# Recognition of a bacterial DUF167 protein by a helical minibinder

The target is a bacterial DUF167 domain-containing protein, possibly represented here by a single domain.

Target sequence: MKITIRVKPGAKKDFLERMSDGTFVVKVRAKAEDGKANEAVRELIADEFKISKSRIKILSPRSRIKIVEIE

Starting binder, 86 residues: SITKEEYLRLMKKHKKKFAEYARQGDKTGAVEQLAYMMERSIEKAPKKEKWIISQYEAVGENVLDNKYTVEGLVKALDNIIKVVLQ

In silico complex, binder last:
């Protein structure tokens, strides 16, 4: 299963929102360009889908627009 | 490293699929093709990585915000490919 995530940095708290078009927005406290943003994405997706973080693959880790594959 | 010929072959394939997904309104399909194109572009021109990422992010934002024509985005992709090969 593949989902599209747009990451927006500078939030007061990390949170995930599902958009009406079926894509997701992840707002993070961390700056979007580092590994902390990707870890926040992984944690939020794991919690939302109630799955292990080990099942989550980020296909475009260097971009603010991420494709996440759940295996 | 990827040769110019192989780069152009892969980019033509991904660009065609991107246009198909974008016409259908399949945002995830379209963005996935951009991710492949970005990866190949960075492989071809690693010194331009930051510029390449910013260009593909801009195309992706337009897809996600429904701010595009398919022709306009394809022209933007053609320009990225041209600059990568300079």

The site spans strands and adjoining loops. The target's strands present hydrophobic Ile65 and Ile67 alongside Lys2, Thr4 and Arg6, while its loops supply Asp21, Arg62, Ser63 and Arg64. The binder meets this largely positive surface with helices 2 and 3.

All structures and changes in binding described here are computed predictions, not measurements. Each design makes one or more swaps in the current lead, the best binder so far.

## 1. Ile42Val/Leu64Val

Introduced into the starting binder, Ile42Val/Leu64Val is a predicted setback for binding. On helix 2, Ile42 rests against target Arg62, which valine hardly reaches. On helix 3, Leu64 covers target Thr4, Arg6 and Ile65, whereas valine keeps only Arg6. Both swaps stay hydrophobic, so lost reach is the likely cost.

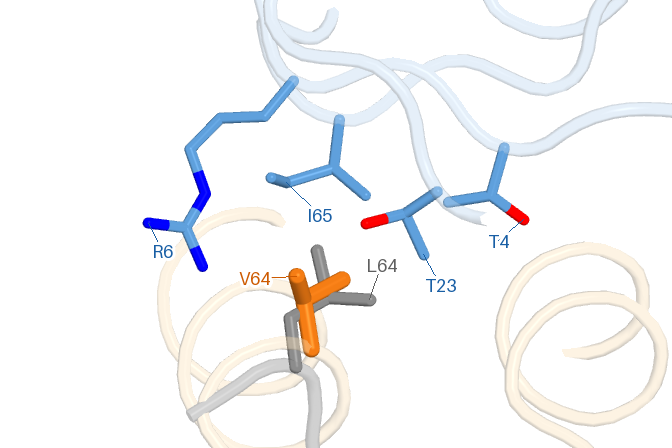
Leu64Val, with the old side chain gray, the new one orange, and target Thr4, Arg6, Thr23 and Ile65 blue. The close-ups each come from a single predicted structure, whose polar contacts are dashed; the text goes by what most predictions agree on, which may be fewer bonds.

## 2. Ile53Ser/Glu57Asn

With Ile53Ser/Glu57Asn, predicted binding goes down sharply. Glu57 on helix 3 holds target Arg64 by a salt bridge and a backbone hydrogen bond. Shorter, neutral asparagine loses both, although it bonds to target Ser63. Serine at 53 gives up light contact with target Arg62 and Ser63. Either swap could loosen the grip on this loop.

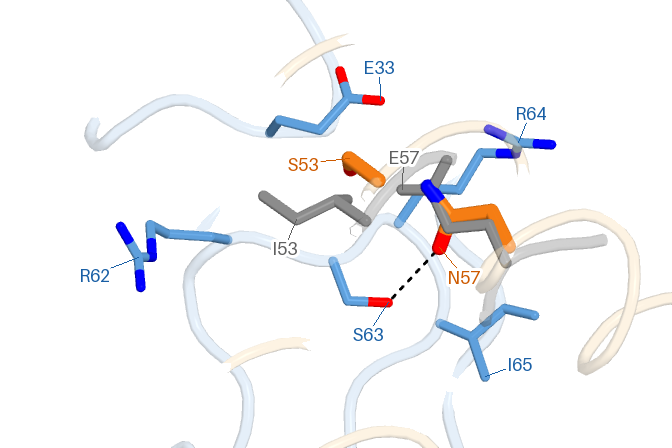
Ile53Ser/Glu57Asn near target Arg62, Ser63, Arg64 and Ile65.

## 3. Ala35Tyr/Glu61Met

Given Ala35Tyr/Glu61Met, modelled binding stays about level, and neither swap is kept. On helix 2, Ala35 only grazes target Ser60, while tyrosine lies against Leu59, Ser60 and Ile67 and bonds to the Leu59 backbone. On helix 3, Met61 retains contact with target Ile65 but forfeits salt bridges to Arg6 and Arg64. A gain may be cancelling a loss.

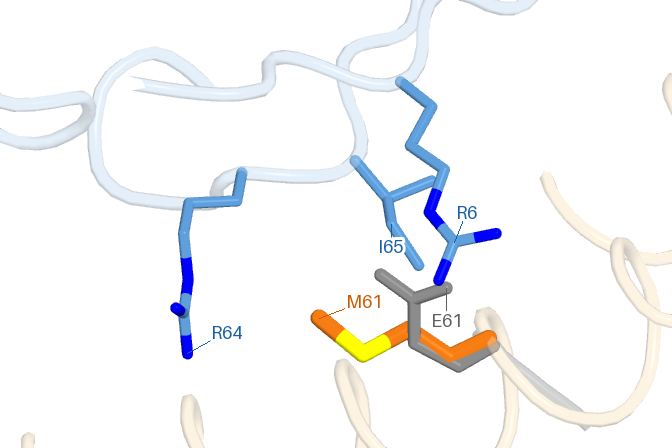
Glu61Met near target Arg6, Arg64 and Ile65.

## 4. Asn62Ser

If we introduce Asn62Ser, we can expect roughly steady binding. Neither side chain makes lasting contact with the target from this helix 3 position, which probably explains the indifference. The current lead is unchanged.

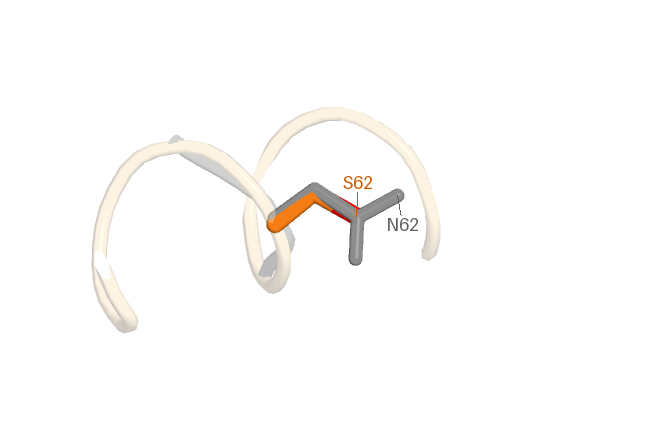
Asn62Ser, with no target residue close enough to draw.

## 5. Glu32Phe

In the starting binder, Glu32Phe is a setback for computed binding. Glu32 on helix 2 touches target Lys2 and Ile67 and pairs with the lysine's charge. Phenylalanine keeps the packing and adds target Leu59, but loses the salt bridge. At target Arg62, binder Glu39 gains a salt bridge as Ile42 loses contact. In this setting, the exchange apparently does not pay.

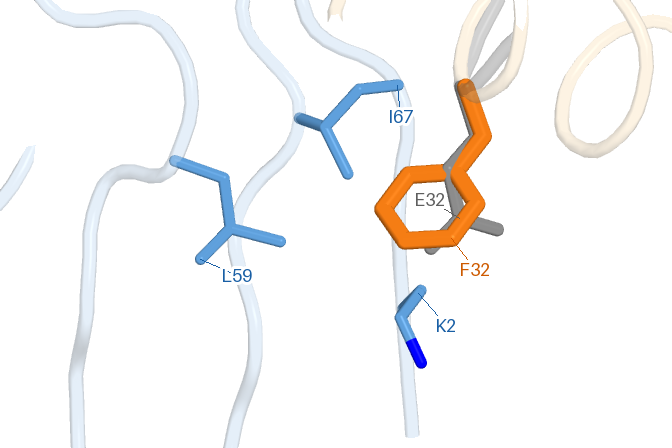
Glu32Phe near target Lys2, Leu59 and Ile67.

## 6. Met38Asp/Glu61Asp/Gly72Asp

With Met38Asp/Glu61Asp/Gly72Asp, predicted binding goes down. Asp38 on helix 2 keeps methionine's contact with target Ser63 and adds a hydrogen bond. Asp61 pairs with target Arg6 and Lys8, leaving Arg64 and Ile65. Position 72, on helix 4, has no stable target contact either way. Extra negative charge evidently need not help against a positive surface, though no single swap can be blamed.

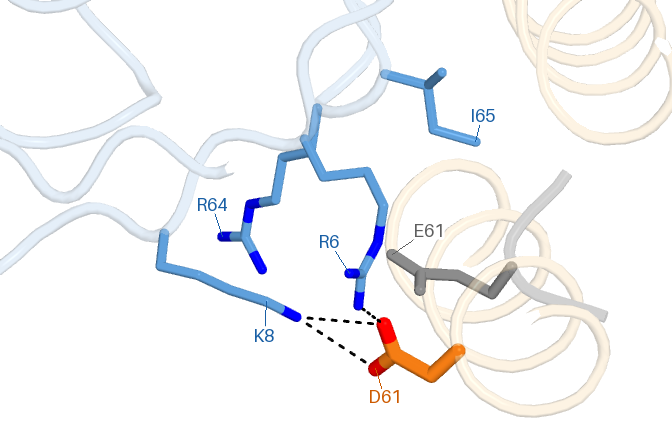
Glu61Asp near target Arg6, Lys8, Arg64 and Ile65.

## 7. Gly60Ile

Modelled binding, given Gly60Ile, drops. Gly60 on helix 3 scarcely meets target Ile65, and isoleucine fills the space. Some contacts form elsewhere, but binder Lys27 loses its salt bridge to target Asp21, Thr28 its hydrogen bond to target Thr4, and Leu64 its contact with target Ile65. The added bulk may shift how the helices sit.

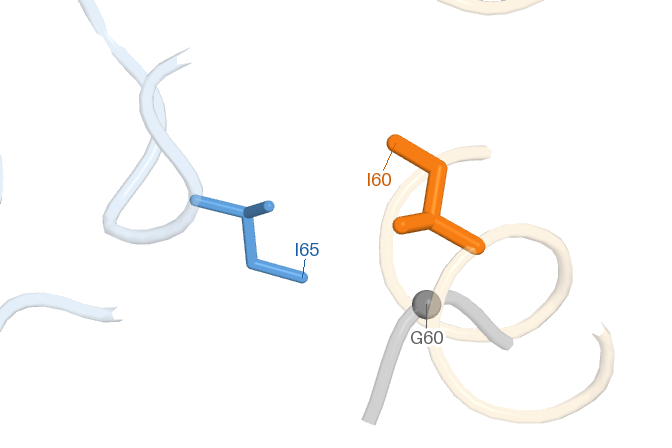
Gly60Ile beside target Ile65.

## 8. Glu61Asp

If we introduce Glu61Asp alone, the prediction is tighter binding, and this design becomes the current lead. Aspartate keeps glutamate's salt bridges to target Arg6 and Arg64 while giving up packing against Ile65. A shorter, less flexible side chain may hold the same charges at a lower entropic cost. The loss in design 6 therefore seems to depend on the accompanying swaps.

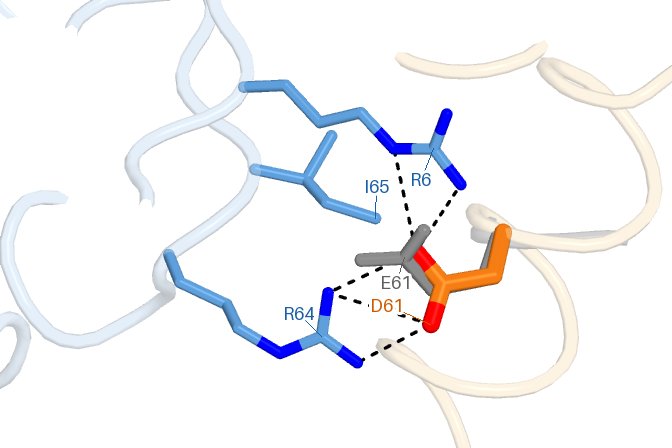
Glu61Asp near target Arg6, Arg64 and Ile65.

## 9. Glu32Phe

Introduced alongside Asp61, Glu32Phe is again a predicted setback. The ring lies against target Lys2, Leu59 and Ile67 at the expense of the Lys2 salt bridge. Shortening the acid on the other helix appears to leave this trade unaltered.

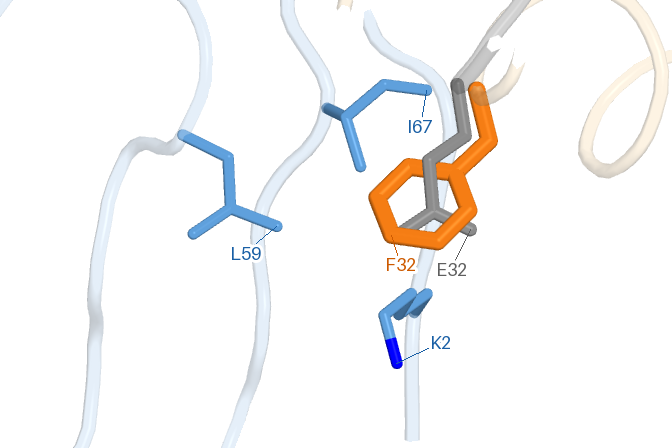
Glu32Phe beside target Lys2, Leu59 and Ile67.

## 10. Thr28Asn/Ala35His

With Thr28Asn/Ala35His, computed binding goes up, and both helix 2 swaps join the current lead. Thr28 touches target Lys2 and bonds to Thr4. Asparagine, whose amide both donates and accepts hydrogen bonds, keeps a bond to target Thr4 and also engages the backbone of Thr4 and Gly22.

His35 spreads over target Leu59, Ser60 and Ile67, a patch largely beyond alanine's reach, and binder Tyr36 gains a hydrogen bond to target Lys2. Both swaps plausibly help, but their shares cannot be separated.

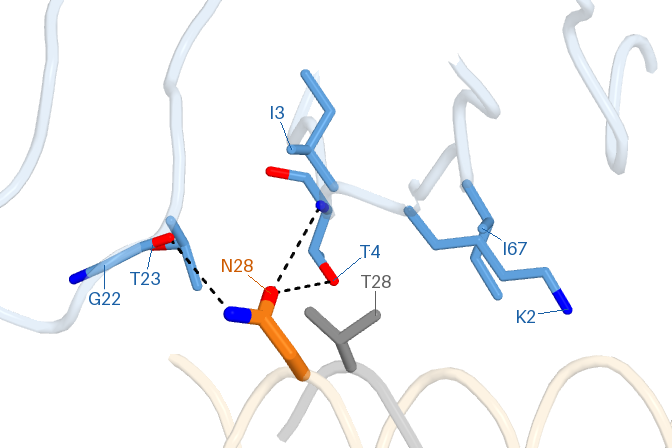
Thr28Asn near target Lys2, Thr4, Gly22 and Thr23.

## 11. Gly60Ile

Given Gly60Ile, predicted binding of the updated lead drops. Isoleucine again closes on target Ile65, as does binder Glu57, but Leu64 loses that contact and Glu32 parts from target Ile67. Filling the space above glycine seems to displace packing as well as add it.

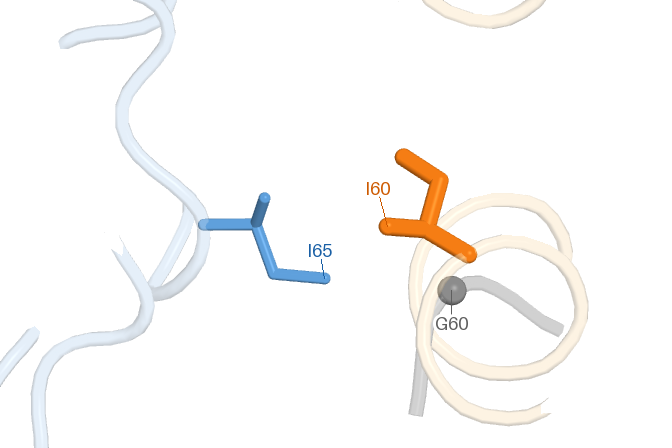
Gly60Ile next to target Ile65.

## 12. Lys27Leu/Asp61Thr

If we introduce Lys27Leu/Asp61Thr, we can expect much looser binding. Leu27 on helix 2 touches target Asp21 and Thr23 but cannot replace lysine's salt bridge to Asp21. Thr61 merely brushes target Arg6 and Ile65, abandoning the bridges to Arg6 and Arg64. Removing charge pairs from both helices at once probably accounts for the large loss.

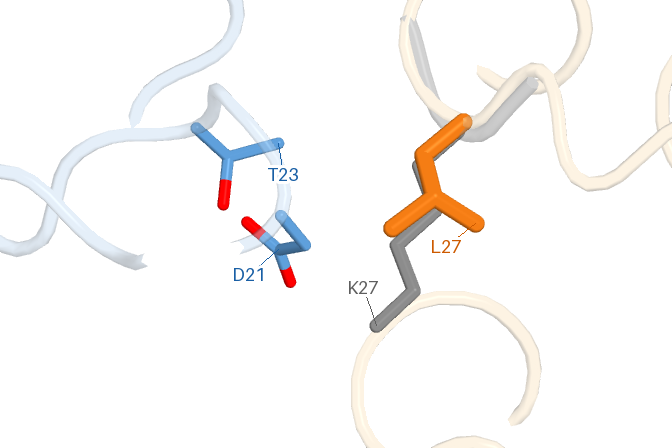
Lys27Leu near target Asp21 and Thr23.

## 13. Glu32Phe/Glu49Trp/Gly60Ile

Introduced together, Glu32Phe/Glu49Trp/Gly60Ile is a predicted improvement, and all three swaps enter the current lead. Phe32 exchanges the salt bridge to target Lys2 for packing against Lys2, Ile3 and Ile67. Trp49 on helix 3 replaces a salt bridge to target Arg62 with packing, to which a broad aromatic ring and arginine are well suited. Ile60 reaches target Ile65.

Elsewhere, binder Ile53 settles against target Arg62, and Lys27 loses its bridge to target Asp21. Phe32 and Ile60 each lower predicted binding alone in earlier leads, so Trp49 may outweigh them, or the larger side chains may fit better together.

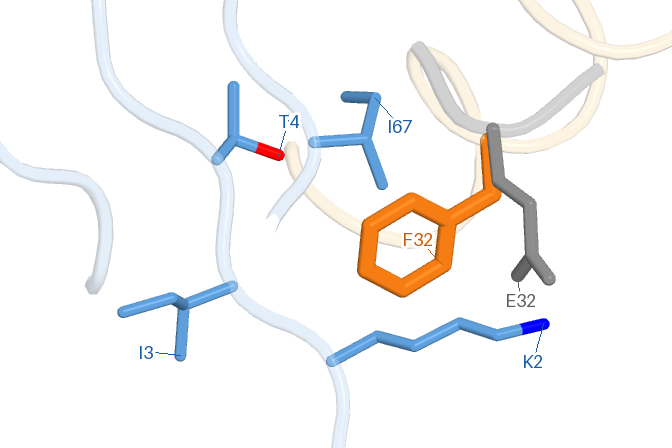
Glu32Phe near target Lys2, Ile3, Thr4 and Ile67.

## 14. His35Thr/Asp65Tyr

With His35Thr/Asp65Tyr, modelled binding goes down steeply. Threonine keeps target Ile67 but loses the ring's contacts with Leu59 and Ser60. On helix 3, Tyr65 reduces a salt bridge with target Arg6 to a hydrogen bond, and binder Asp61 also loses its bridge to that arginine. The uncovered patch and the unpaired charge could both contribute.

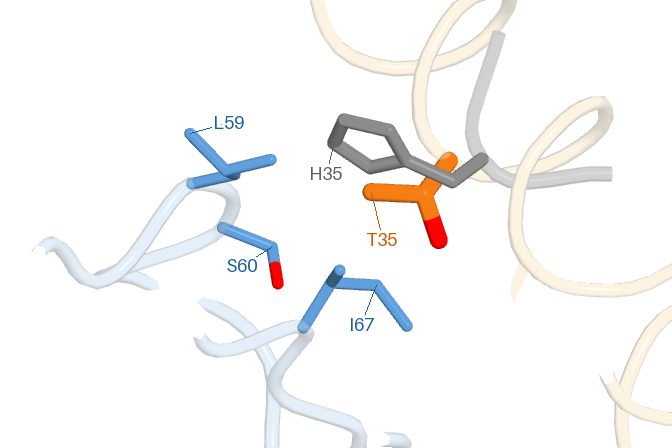
His35Thr near target Leu59, Ser60 and Ile67.

## 15. Val31Met/Glu39Ala/Glu57Asp

Predicted binding, given Val31Met/Glu39Ala/Glu57Asp, drops sharply. In the current lead, helix 2 places Val31 against target Thr4 and Glu39 at the edge of target Leu59, while Glu57 engages target Ser63, Arg64 and Ile65. The new design cannot be placed reliably on the target, so crowding by methionine or insufficient reach by aspartate remains conjecture.

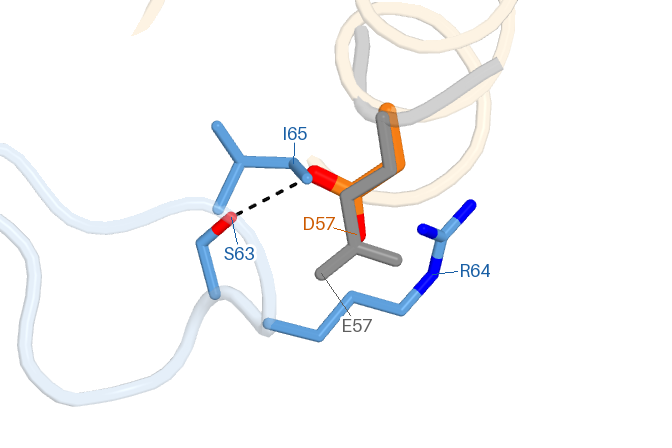
Glu57Asp with target Ser63, Arg64 and Ile65.

## 16. Ile53Phe

If we introduce Ile53Phe, the prediction is much looser binding. Both side chains lie against target Arg62 and Ser63, so the local contacts do not explain the loss. Binder His35 parts from target Leu59 and Glu57 from target Ile65, suggesting that the ring pushes the wider interface out of position.

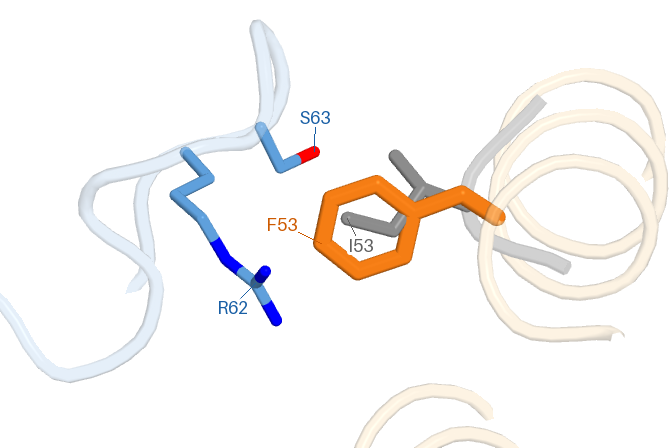
Ile53Phe near target Arg62 and Ser63.

## 17. Phe32Glu

In the current lead, the reversal Phe32Glu is a large predicted setback. Glutamate recovers the salt bridge to target Lys2 but releases Ile3 and Ile67. Phenylalanine is thus favored here, despite designs 5 and 9. There it touches target Leu59 instead of Ile3, so its value may depend on how the other swaps seat the ring.

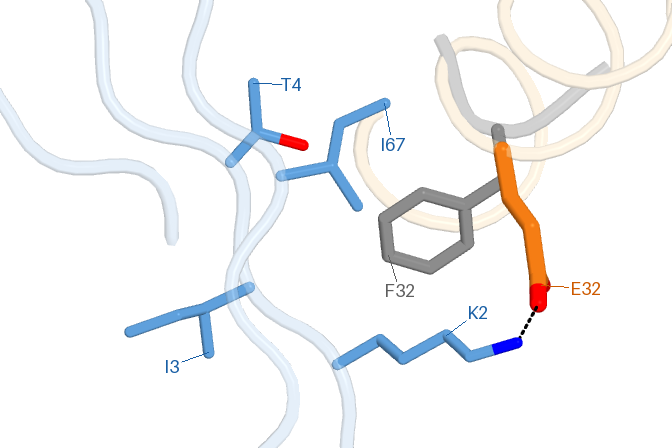
Phe32Glu near target Lys2, Ile3, Thr4 and Ile67.

## 18. Asp61Glu

With Asp61Glu, computed binding goes down. The longer acid keeps the salt bridge to target Arg64 but loses the one to Arg6. As in design 8, aspartate is preferred at equal charge, which points to geometry or flexibility.

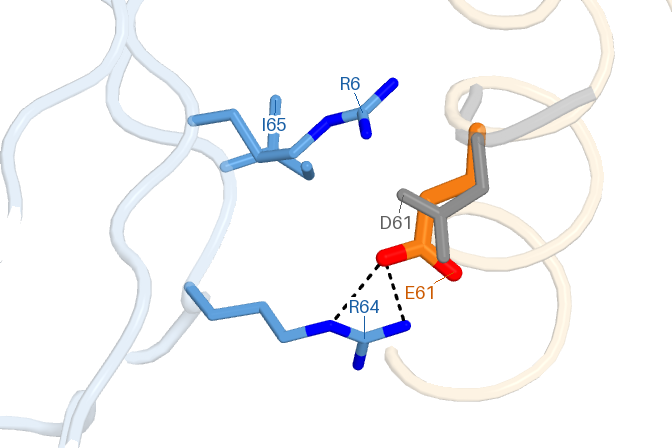
Asp61Glu near target Arg6, Arg64 and Ile65.

## 19. Asn28Asp/Asp61Glu

Given Asn28Asp/Asp61Glu, modelled binding drops steeply. Asp28 lacks asparagine's side-chain donor and loses the hydrogen bonds to target Thr4 and Gly22, only skimming Thr4 and Thr23. Binder Val31 also leaves target Thr4. Glu61 here bridges both target Arg6 and Arg64, yet the loss exceeds that of design 18, implicating the swap at 28.

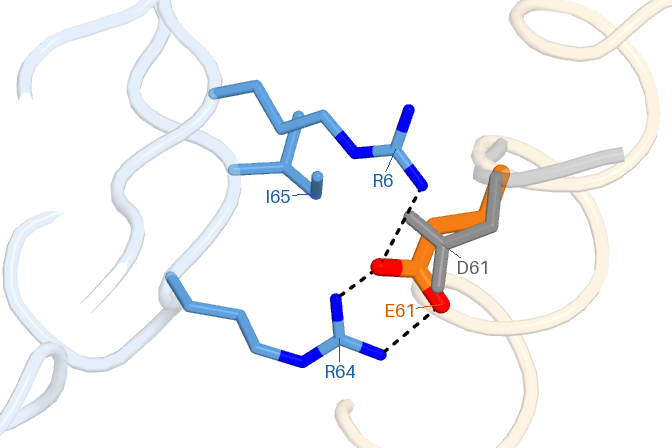
Asp61Glu beside target Arg6, Arg64 and Ile65.

## The resulting binder

Design 13 is the best overall, with predicted binding far better than the start and a confidently modelled interface. It carries Thr28Asn/Glu32Phe/Ala35His/Glu49Trp/Gly60Ile/Glu61Asp.

Final sequence: SITKEEYLRLMKKHKKKFAEYARQGDKNGAVFQLHYMMERSIEKAPKKWKWIISQYEAVIDNVLDNKYTVEGLVKALDNIIKVVLQ

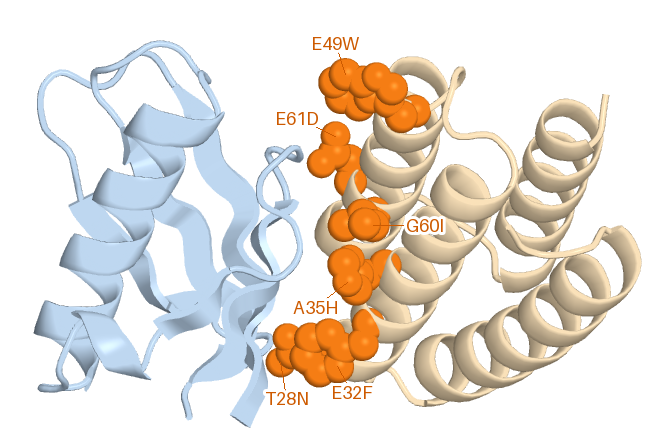
The final complex, with the target pale blue, the binder pale orange, and side chains that differ from the start as orange spheres.

## What this target wants from a binder

On helix 3, the predictions favor acids facing target Arg6 and Arg64. The evidence is clearest for a short aspartate at 61, while Glu57 and Asp65 are supported by their contacts and by combined swaps. Isoleucine suits position 53, against the target's Arg62 and Ser63.

On helix 2, they favor an amide at 28 to bond with the target backbone and, less certainly, a ring at 35 to cover target Leu59, Ser60 and Ile67. Phe32 is strongly favored once Trp49 and Ile60 are also present, so these three are best treated as a set.

The predictions argue against an acid at 28, phenylalanine at 53, shortening 42 and 64 together, and removing the charges at 27 and 61 together. They also discourage adding Phe32 or Ile60 in isolation, since extra bulk there appears to help only when the surrounding interface accommodates it.